# Mutating an antibody Fv against a Rhodobacterales DUF4224 protein

Target, a DUF4224 domain-containing protein: MAQGICRMTPVEVPVLELLMREREKALSPREWKFRLAGYGYEIRDVAGRQMVTKLPENTDLGFLPAQGC

Starting Fv: VH: EVKLDETGGGLVQPGRPMKLSCVASGFTFEYMYMNWVRQSPEKGLEWVAQIDPEEFNYETYYSDSVKGRFTISRDDSKSSVYLQMNNLRVEDMGIYYCTGWRGFYLYWGQGTSVTVSS VL: DVVMTQTPLSLPVSLGDQASISCRSSQSRDPELAQLYLRWYLQKPGQSPKVLIYKASERASGVPDRFSGSGSGTDFTLKISRVEAEDLGVYFCSQHNPDSLTFGGGTKLEIK

Predicted complex (target, then binder):
Amino acid sequence: MAQGICRMTPVEVPVLELLMREREKALSPREWKFRLAGYGYEIRDVAGRQMVTKLPENTDLGFLPAQGC
Amino acid sequence: EVKLDETGGGLVQPGRPMKLSCVASGFTFEYMYMNWVRQSPEKGLEWVAQIDPEEFNYETYYSDSVKGRFTISRDDSKSSVYLQMNNLRVEDMGIYYCTGWRGFYLYWGQGTSVTVSS
Amino acid sequence: DVVMTQTPLSLPVSLGDQASISCRSSQSRDPELAQLYLRWYLQKPGQSPKVLIYKASERASGVPDRFSGSGSGTDFTLKISRVEAEDLGVYFCSQHNPDSLTFGGGTKLEIK
């Protein structure tokens, strides 16, 4: 695994670590998105990339690195 | 401002069908997970059904008490969710709420009353 | 299959009293996630339920600070520090699951 962050993401390291930790617990992409919403984050697919949004403000934090990063 | 507006309730005889509708406004409906929840004096609040957004192929989920009799559906172009209720029973009587969620927030409509009586 | 048990079923109070309502879930395979999706609602006569508390302890927008939620694991509590007439109604807890919702049986808060 890359060192927790890939270049070209404005998403902060603590958020990336939370997203990855919850991904390991989730049984499906649908469950992963449900789990993240509980922590105040929404993931949306935008043209093949994943946008992270902070709730309740609906503030876009940026795209996640490509899969496998 | 999010609003959910249910219609279609009323009086129906046991064994007959009825269709409920819910129109949503004030949010991006195509991202919403939509539900029906009913309320009766005997059972309180009881979840009935959920339909996923397009992202998850409009998959549907039902409580055991309605499985095989009720069908949830949606039309994103009309920002609407529906509940087709077939073979209604007296125990299906109650107030039916349209609910929806996106991310963390859960929204409720005002409810529509379903009376099942001879 | 999660079962939510609320106590008491009826809670008579005088205005200005403190009130406490308990919600207990039958089990949780993921206690942290269960806490994140534990909600409290108030339903006034003739109205739909309205969310008071998200995540077991976070007040929804516009909810007065006399409402507080607490708890973890399978035991959760809603407290009202000084009951006002507008607080009367039926309180529900719920567990939001990925593909369903589960509700407690309700607690009627009423004036003695």
């Amino acid at each position: 695994m890359a060192q927790g962050i890939c270049r070209m993401t404005p998403v902060e390291v603590p958020v990336l670590e939370l997203l990855m930790r919850e991904r390991e617990k989730a049984l499906s992409p649908r469950e992963w998105k449900f789990r993240l919403a509980g922590y105040g984050y929404e993931i949306r697919d935008v043209a093949g990339r994943q946008m992270v949004t902070k709730l309740p403000e609906n503030t876009d934090l940026g795209f996640l690195p490509a899969q496998g990063c | 401002e999010v609003k959910l507006d249910e219609t279609g309730g009323g009086l129906v005889q046991p064994g007959r069908p009825m269709k409920l509708s819910c129109v949503a406004s004030g949010f991006t409906f195509e991202y919403m997970y939509m539900n029906w929840v009913r309320q009766s004096p005997e059972k309180g609040l009881e979840w009935v059904a959920q339909i996923d957004p397009e992202e998850f192929n409009y998959e549907t989920y039902y409580s055991d008490s309605v499985k095989g009799r009720f069908t949830i559906s949606r039309d994103d172009s009309k920002s609407s969710v529906y509940l087709q209720m077939n073979n209604l029973r007296v125990e299906d009587m109650g107030i039916y709420y349209c609910t929806g969620w996106r991310g963390f927030y859960l929204y409720w409509g005002q409810g529509t009353s379903v009376t099942v009586s001879s | 299959d999660v079962v939510m048990t609320q106590t008491p079923l009826s809670l008579p109070v005088s205005l200005g009293d403190q009130a406490s309502i308990s919600c207990r879930s039958s089990q949780s395979r993921d206690p942290e996630l269960a806490q994140l999706y534990l909600r409290w609602y108030l339903q006034k006569p003739g109205q739909s339920p309205k969310v008071l508390i998200y995540k077991a302890s976070e007040r929804a927008s516009g909810v007065p600070d006399r409402f507080s939620g607490s708890g973890s694991g399978t035991d959760f509590t809603l407290k009202i520090s000084r009951v006002e007439a507008e607080d009367l109604g039926v309180y529900f807890c719920s567990q939001h699951n990925p593909d369903s919702l589960t509700f407690g049986g309700g607690t009627k808060l009423e004036i003695k």

H: and L: mark the antibody's heavy and light chains, each numbered sequentially; unprefixed residues belong to the target. All structures and binding outcomes here were computed, not measured.

The site centered on a helical stretch from Arg30 to Tyr39. CDR-H2 met Arg30 and Lys33, CDR-L1 lay along Phe34, Arg35, Gly38 and Tyr39, and CDR-H3 reached Glu42 on a strand and Pro56 in a loop. Each mutant was built on and compared with the template, the best design so far.

## H:Tyr105Phe

Upon H:Tyr105Phe, the complex was predicted to form more readily. Both rings packed on Pro56, so the contacts did not explain the gain, though shedding a hydroxyl may suit this nonpolar patch. This mutant became the template.

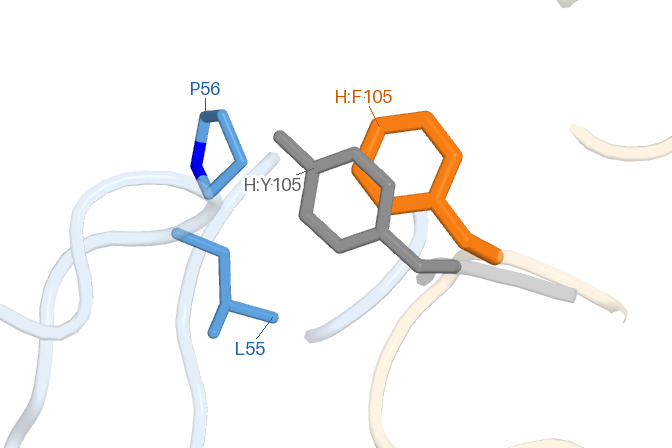
H:Tyr105Phe beside Leu55 and Pro56, with the old side chain gray, the new orange and target residues blue. These views use one predicted model apiece and draw its polar contacts as dashes; the discussion ignores those that don't recur across predictions.

## L:Leu33Ile + L:Leu36Thr + L:Tyr37Gln

For this variant, the predicted strength of binding shrank. L:Ile33 added contacts with Phe34 and Tyr39, but L:Thr36 lost Tyr39. L:Gln37 kept only Phe34 packing, giving up tyrosine's hold on Gly38 and its backbone hydrogen bonds to both. Those losses probably outweighed the additions.

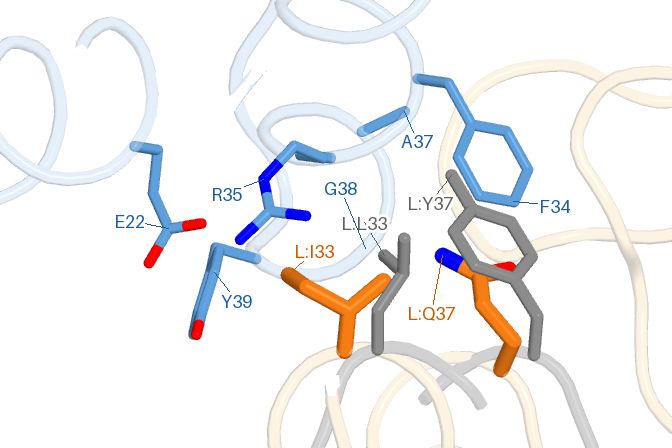
L:Tyr37Gln and L:Leu33Ile near Phe34, Arg35, Gly38 and Tyr39.

## L:Leu36Asn

When we introduced L:Leu36Asn, modeled binding held about steady. Asparagine kept Gly38 but lost Tyr39, while H:Arg102 gained contacts with Leu55 and Asn58. Leucine's hydrophobic bulk seemed dispensable, but the template stayed.

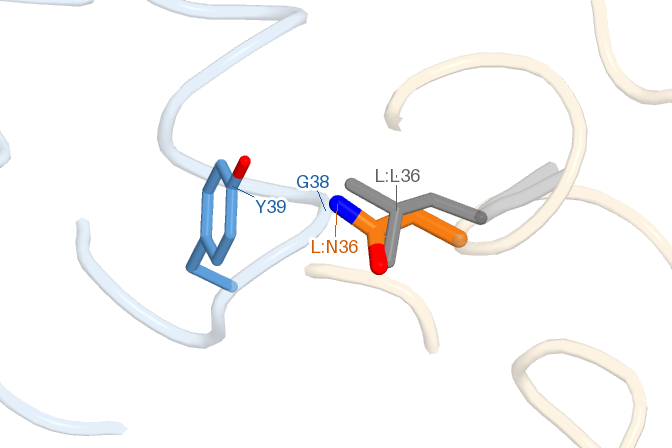
L:Leu36Asn beside Gly38 and Tyr39.

## H:Asp52Tyr + L:Leu36Thr + L:Pro98Asp

After these mutations, predicted affinity was far lower. H:Asp52 had formed a salt bridge with Arg30, while L:Pro98 had hydrogen-bonded to it through the backbone and packed on Phe34. Disturbing both partners of Arg30 may have been costly, but the mutant's placement was too uncertain to reveal new contacts.

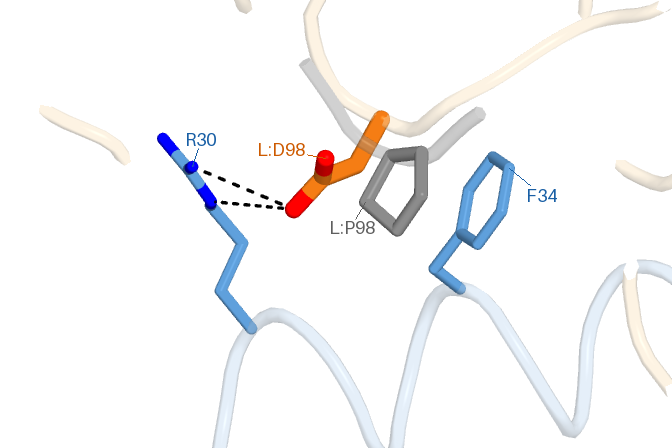
L:Pro98Asp with Arg30 and Phe34.

## L:Leu36Pro

Upon L:Leu36Pro, the modeled complex formed far less readily. Like the tolerated asparagine, proline kept Gly38 and lost Tyr39, but this time L:Glu32 also lost its hydrogen bond and packing with Tyr39. Proline's constrained backbone plausibly distorted CDR-L1.

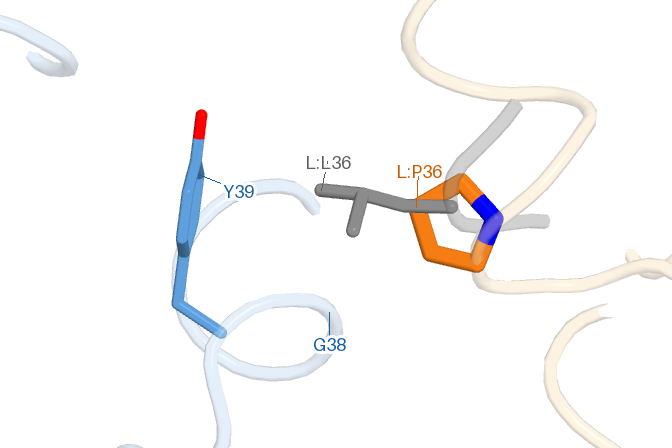
L:Leu36Pro beside Gly38 and Tyr39.

## H:Asp52Gln

For the H:Asp52Gln variant, computed binding weakened. Neutral glutamine only grazed Arg30, where aspartate had packed and formed a salt bridge. This single change suggested that the negative charge mattered.

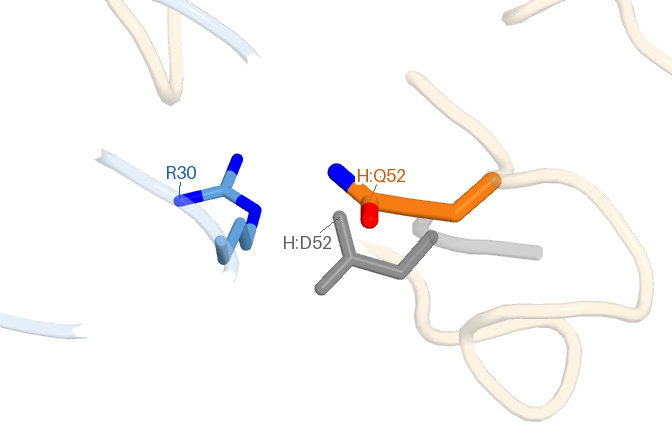
H:Asp52Gln next to Arg30.

## H:Tyr33Trp + L:Arg29Asn + L:Leu36Asp

With these introduced, we saw much looser predicted binding. The larger H:Trp33 reached Lys33 and Phe34, but L:Asn29 lost arginine's Leu27 packing and Glu31 salt bridge, and L:Asp36 kept only Gly38. The antibody shifted, and L:Tyr37 lost its hydrogen bond to Gly38. No single cause could be isolated.

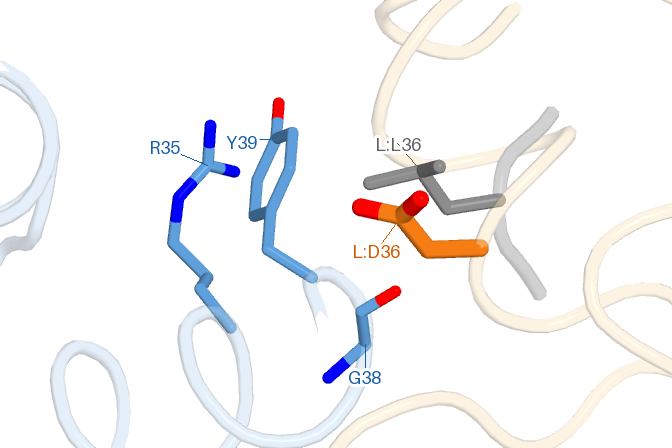
L:Leu36Asp near Arg35, Gly38 and Tyr39.

## H:Arg102Lys + L:Tyr37Ile + L:Pro98Phe

After these changes, expected affinity was far lower. Although still positive, H:Lys102 did not preserve the Glu42 salt bridge, perhaps for lack of reach. L:Ile37 lost steady contact with the helix. L:Phe98 retained proline's contacts and added Glu31, so the other two looked the likelier causes.

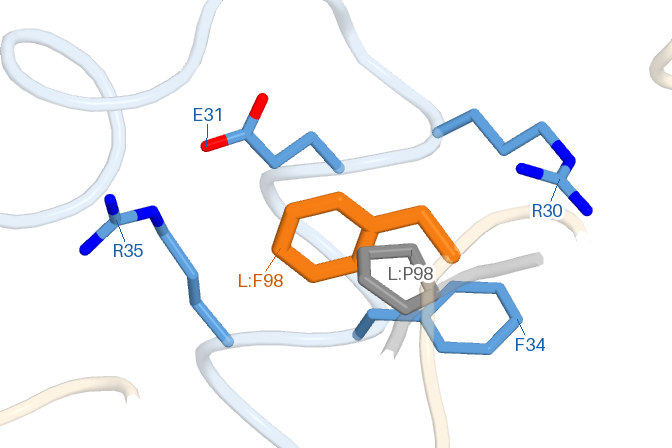
L:Pro98Phe among Arg30, Glu31, Phe34 and Arg35.

## L:Glu32Tyr

Upon L:Glu32Tyr, the complex was predicted to form about as readily. Tyrosine still packed on Tyr39 but gave up glutamate's hydrogen bond to it and salt bridge with Arg21. Aromatic packing may have compensated. The template was retained.

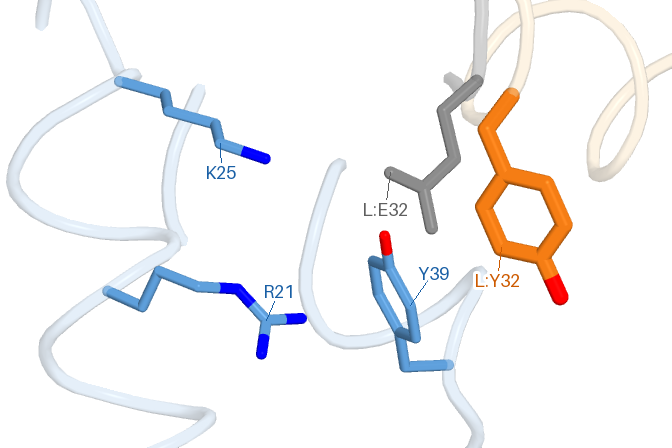
L:Glu32Tyr near Arg21, Lys25 and Tyr39.

## H:Phe104Tyr + L:Leu36Asn + L:His96Gln

For this variant, the predicted strength of binding grew. H:Phe104 had packed on Ala37 and Gly38; tyrosine lay across Gly38, Tyr39 and Gly40, with a backbone-to-backbone hydrogen bond to Ala37. Glycines leave the backbone exposed, which can suit a flat ring. L:Gln96 kept histidine's Phe34 contact.

As before, L:Asn36 kept only Gly38, and H:Arg102 gained Leu55 packing and a hydrogen bond to Asn58. Since L:Leu36Asn alone had been neutral, the benefit presumably needed one or both other mutations. All three entered the template.

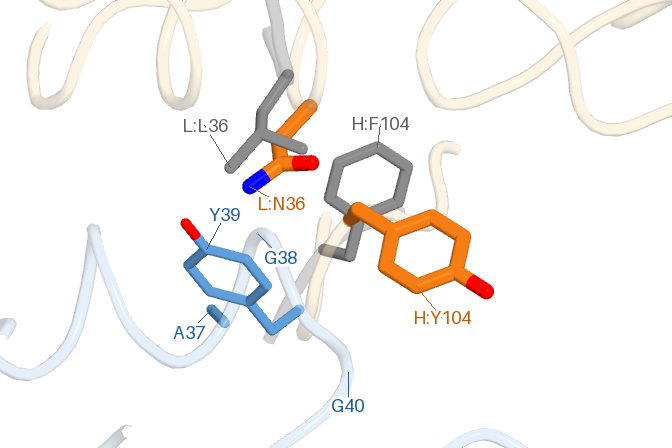
H:Phe104Tyr and L:Leu36Asn along Ala37, Gly38, Tyr39 and Gly40.

## H:Arg102Gln + L:Leu33Gly + L:Tyr37Asp

When we introduced these, modeled binding became far looser. H:Gln102 lost Glu42, Leu55 and Asn58, and L:Gly33 had no side chain to pack on Phe34 and Arg35. L:Asp37 traded the ring's contacts for a salt bridge with Arg35, apparently too little compensation, and the antibody shifted position.

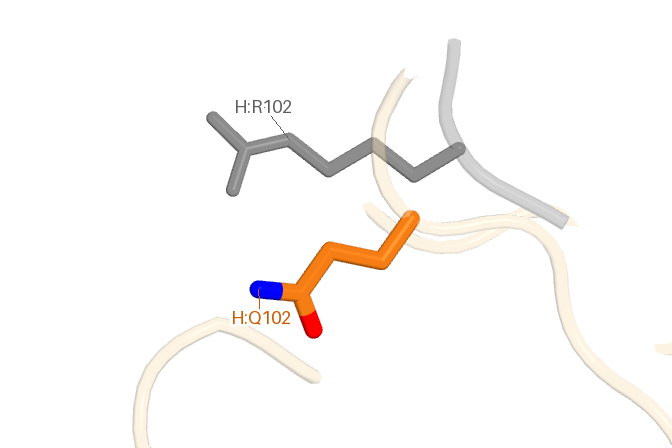
H:Arg102Gln, with the old antibody laid onto the new pose and no target residue close enough to draw.

## L:Arg29Asp + L:Tyr37Phe + L:Asn97Thr

After these mutations, predicted affinity was about the same. L:Phe37 lost tyrosine's hydrogen bonds but still packed on Phe34 and Gly38 and added Ala37, suggesting that the ring mattered more than the hydroxyl. L:Arg29 and L:Asn97 had only brushed Phe34, and their replacements added nothing. None was kept.

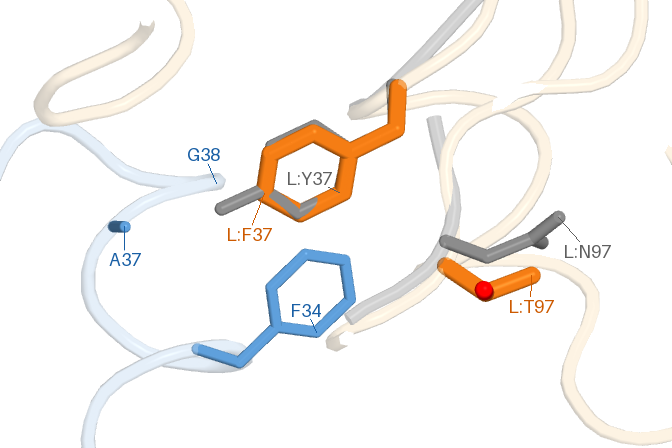
L:Tyr37Phe and L:Asn97Thr with Phe34, Ala37 and Gly38.

## H:Arg102Glu + L:Leu33Pro + L:Asp99Glu

Upon these changes, the computed complex formed far less readily. H:Glu102 lost arginine's contacts, as might be expected of an acid replacing the partner of Glu42. L:Pro33 left Phe34 and Arg35 for Tyr39, and H:Tyr104 lost its Ala37 hydrogen bond. Either acid at L:99 only skimmed Arg30.

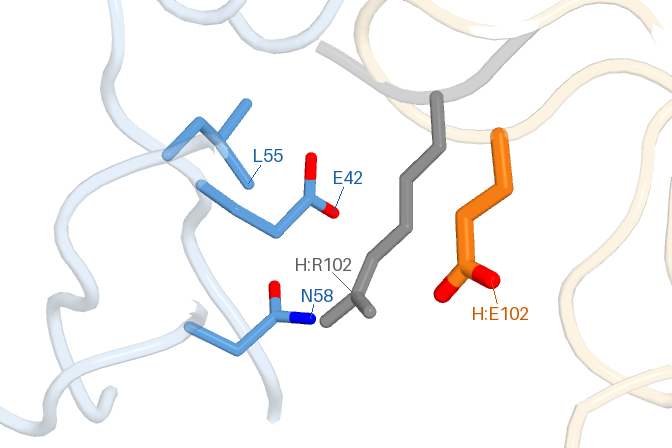
H:Arg102Glu near Glu42, Leu55 and Asn58.

## L:Arg29Asp + L:Gln35Arg + L:Tyr37Phe

For this variant, the predicted strength of binding persisted. L:Phe37 again exchanged hydrogen bonds for packing on Ala37. Neither L:Asp29 nor either residue at L:35 held steady target contact, which may explain why altering their charges mattered little. The template stayed.

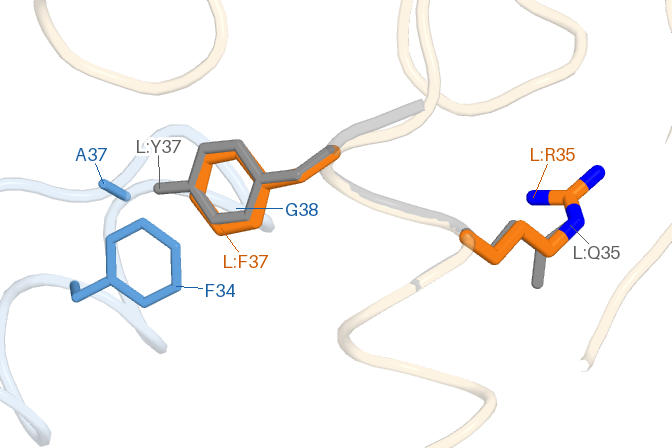
L:Tyr37Phe and L:Gln35Arg with Phe34, Ala37 and Gly38.

## H:Tyr33Phe + H:Asp52Lys + L:Tyr37Ile

With these introduced, we saw much looser modeled binding. H:Lys52 replaced the Arg30 salt bridge with a like charge, and Arg30 also lost H:Tyr61 packing and the L:Pro98 hydrogen bond. L:Ile37 retained only Phe34, and H:Phe33 lost a marginal Arg30 contact. Repulsion and the missing ring probably both contributed.

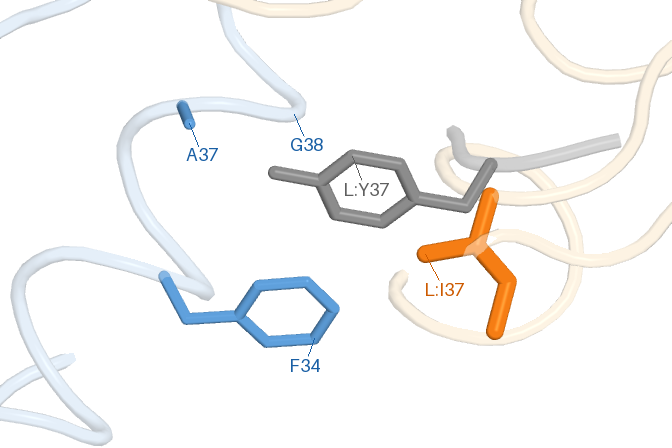
L:Tyr37Ile beside Phe34, Ala37 and Gly38.

## H:Gly103Thr

After H:Gly103Thr, expected affinity was essentially unchanged. Threonine turned glancing contacts into Leu55 packing and a hydrogen bond to the Ala37 backbone. However, H:Tyr104 lost its own Ala37 bond and Gly38 packing, and H:Phe105 lost Pro56. The trade seemed even, and glycine stayed.

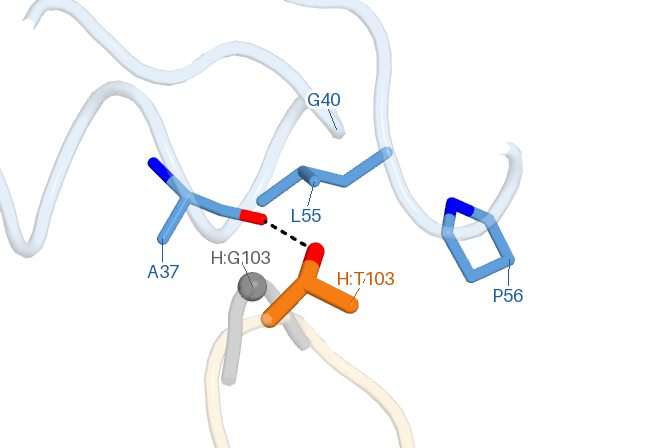
H:Gly103Thr among Ala37, Gly40, Leu55 and Pro56.

## L:Lys55Ser

Upon L:Lys55Ser, the complex was predicted to form less readily. In the template this CDR-L2 lysine only grazed Gly38 and Tyr39, and serine grazed Gly38 alone. So small a contact change did not explain the decline.

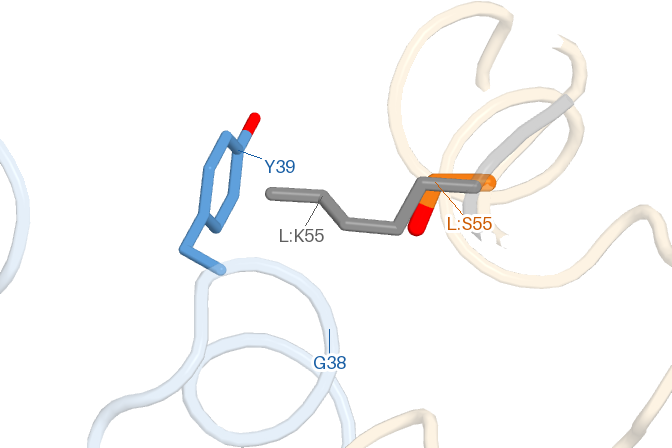
L:Lys55Ser near Gly38 and Tyr39.

## The resulting design

The best design carried H:Phe104Tyr + H:Tyr105Phe + L:Leu36Asn + L:His96Gln. Its interface was modeled confidently, and its predicted binding far exceeded that of the starting Fv.

Final Fv: VH: EVKLDETGGGLVQPGRPMKLSCVASGFTFEYMYMNWVRQSPEKGLEWVAQIDPEEFNYETYYSDSVKGRFTISRDDSKSSVYLQMNNLRVEDMGIYYCTGWRGYFLYWGQGTSVTVSS VL: DVVMTQTPLSLPVSLGDQASISCRSSQSRDPELAQNYLRWYLQKPGQSPKVLIYKASERASGVPDRFSGSGSGTDFTLKISRVEAEDLGVYFCSQQNPDSLTFGGGTKLEIK

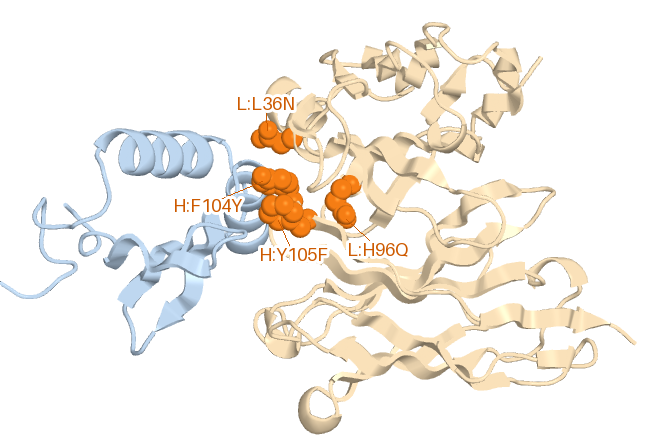
The final complex, with the target pale blue, the antibody pale orange and side chains differing from the start as orange spheres.

## What this target wants

The predictions favored complementary charges flanking a well-covered helix: aspartate at H:52 for Arg30, and arginine at H:102 for Glu42 and Asn58, although H:102 was only changed in combinations. Between them, they favored an aromatic ring, tyrosine or phenylalanine, at L:37 against Phe34 and Gly38. The best design also covered Phe34 with H:Trp101, L:Leu33, L:Gln96 and L:Pro98.

In CDR-H3, the models preferred phenylalanine at H:105 against Pro56, while tyrosine at H:104, spanning Ala37 to Gly40, belonged to an improved combination. They tolerated asparagine at L:36, tyrosine at L:32 and threonine at H:103.

They argued against removing or reversing the H:52 charge, putting proline at L:36 and shortening L:Lys55 to serine. Every combination that replaced H:Arg102 or removed the L:37 ring also had weaker predicted binding.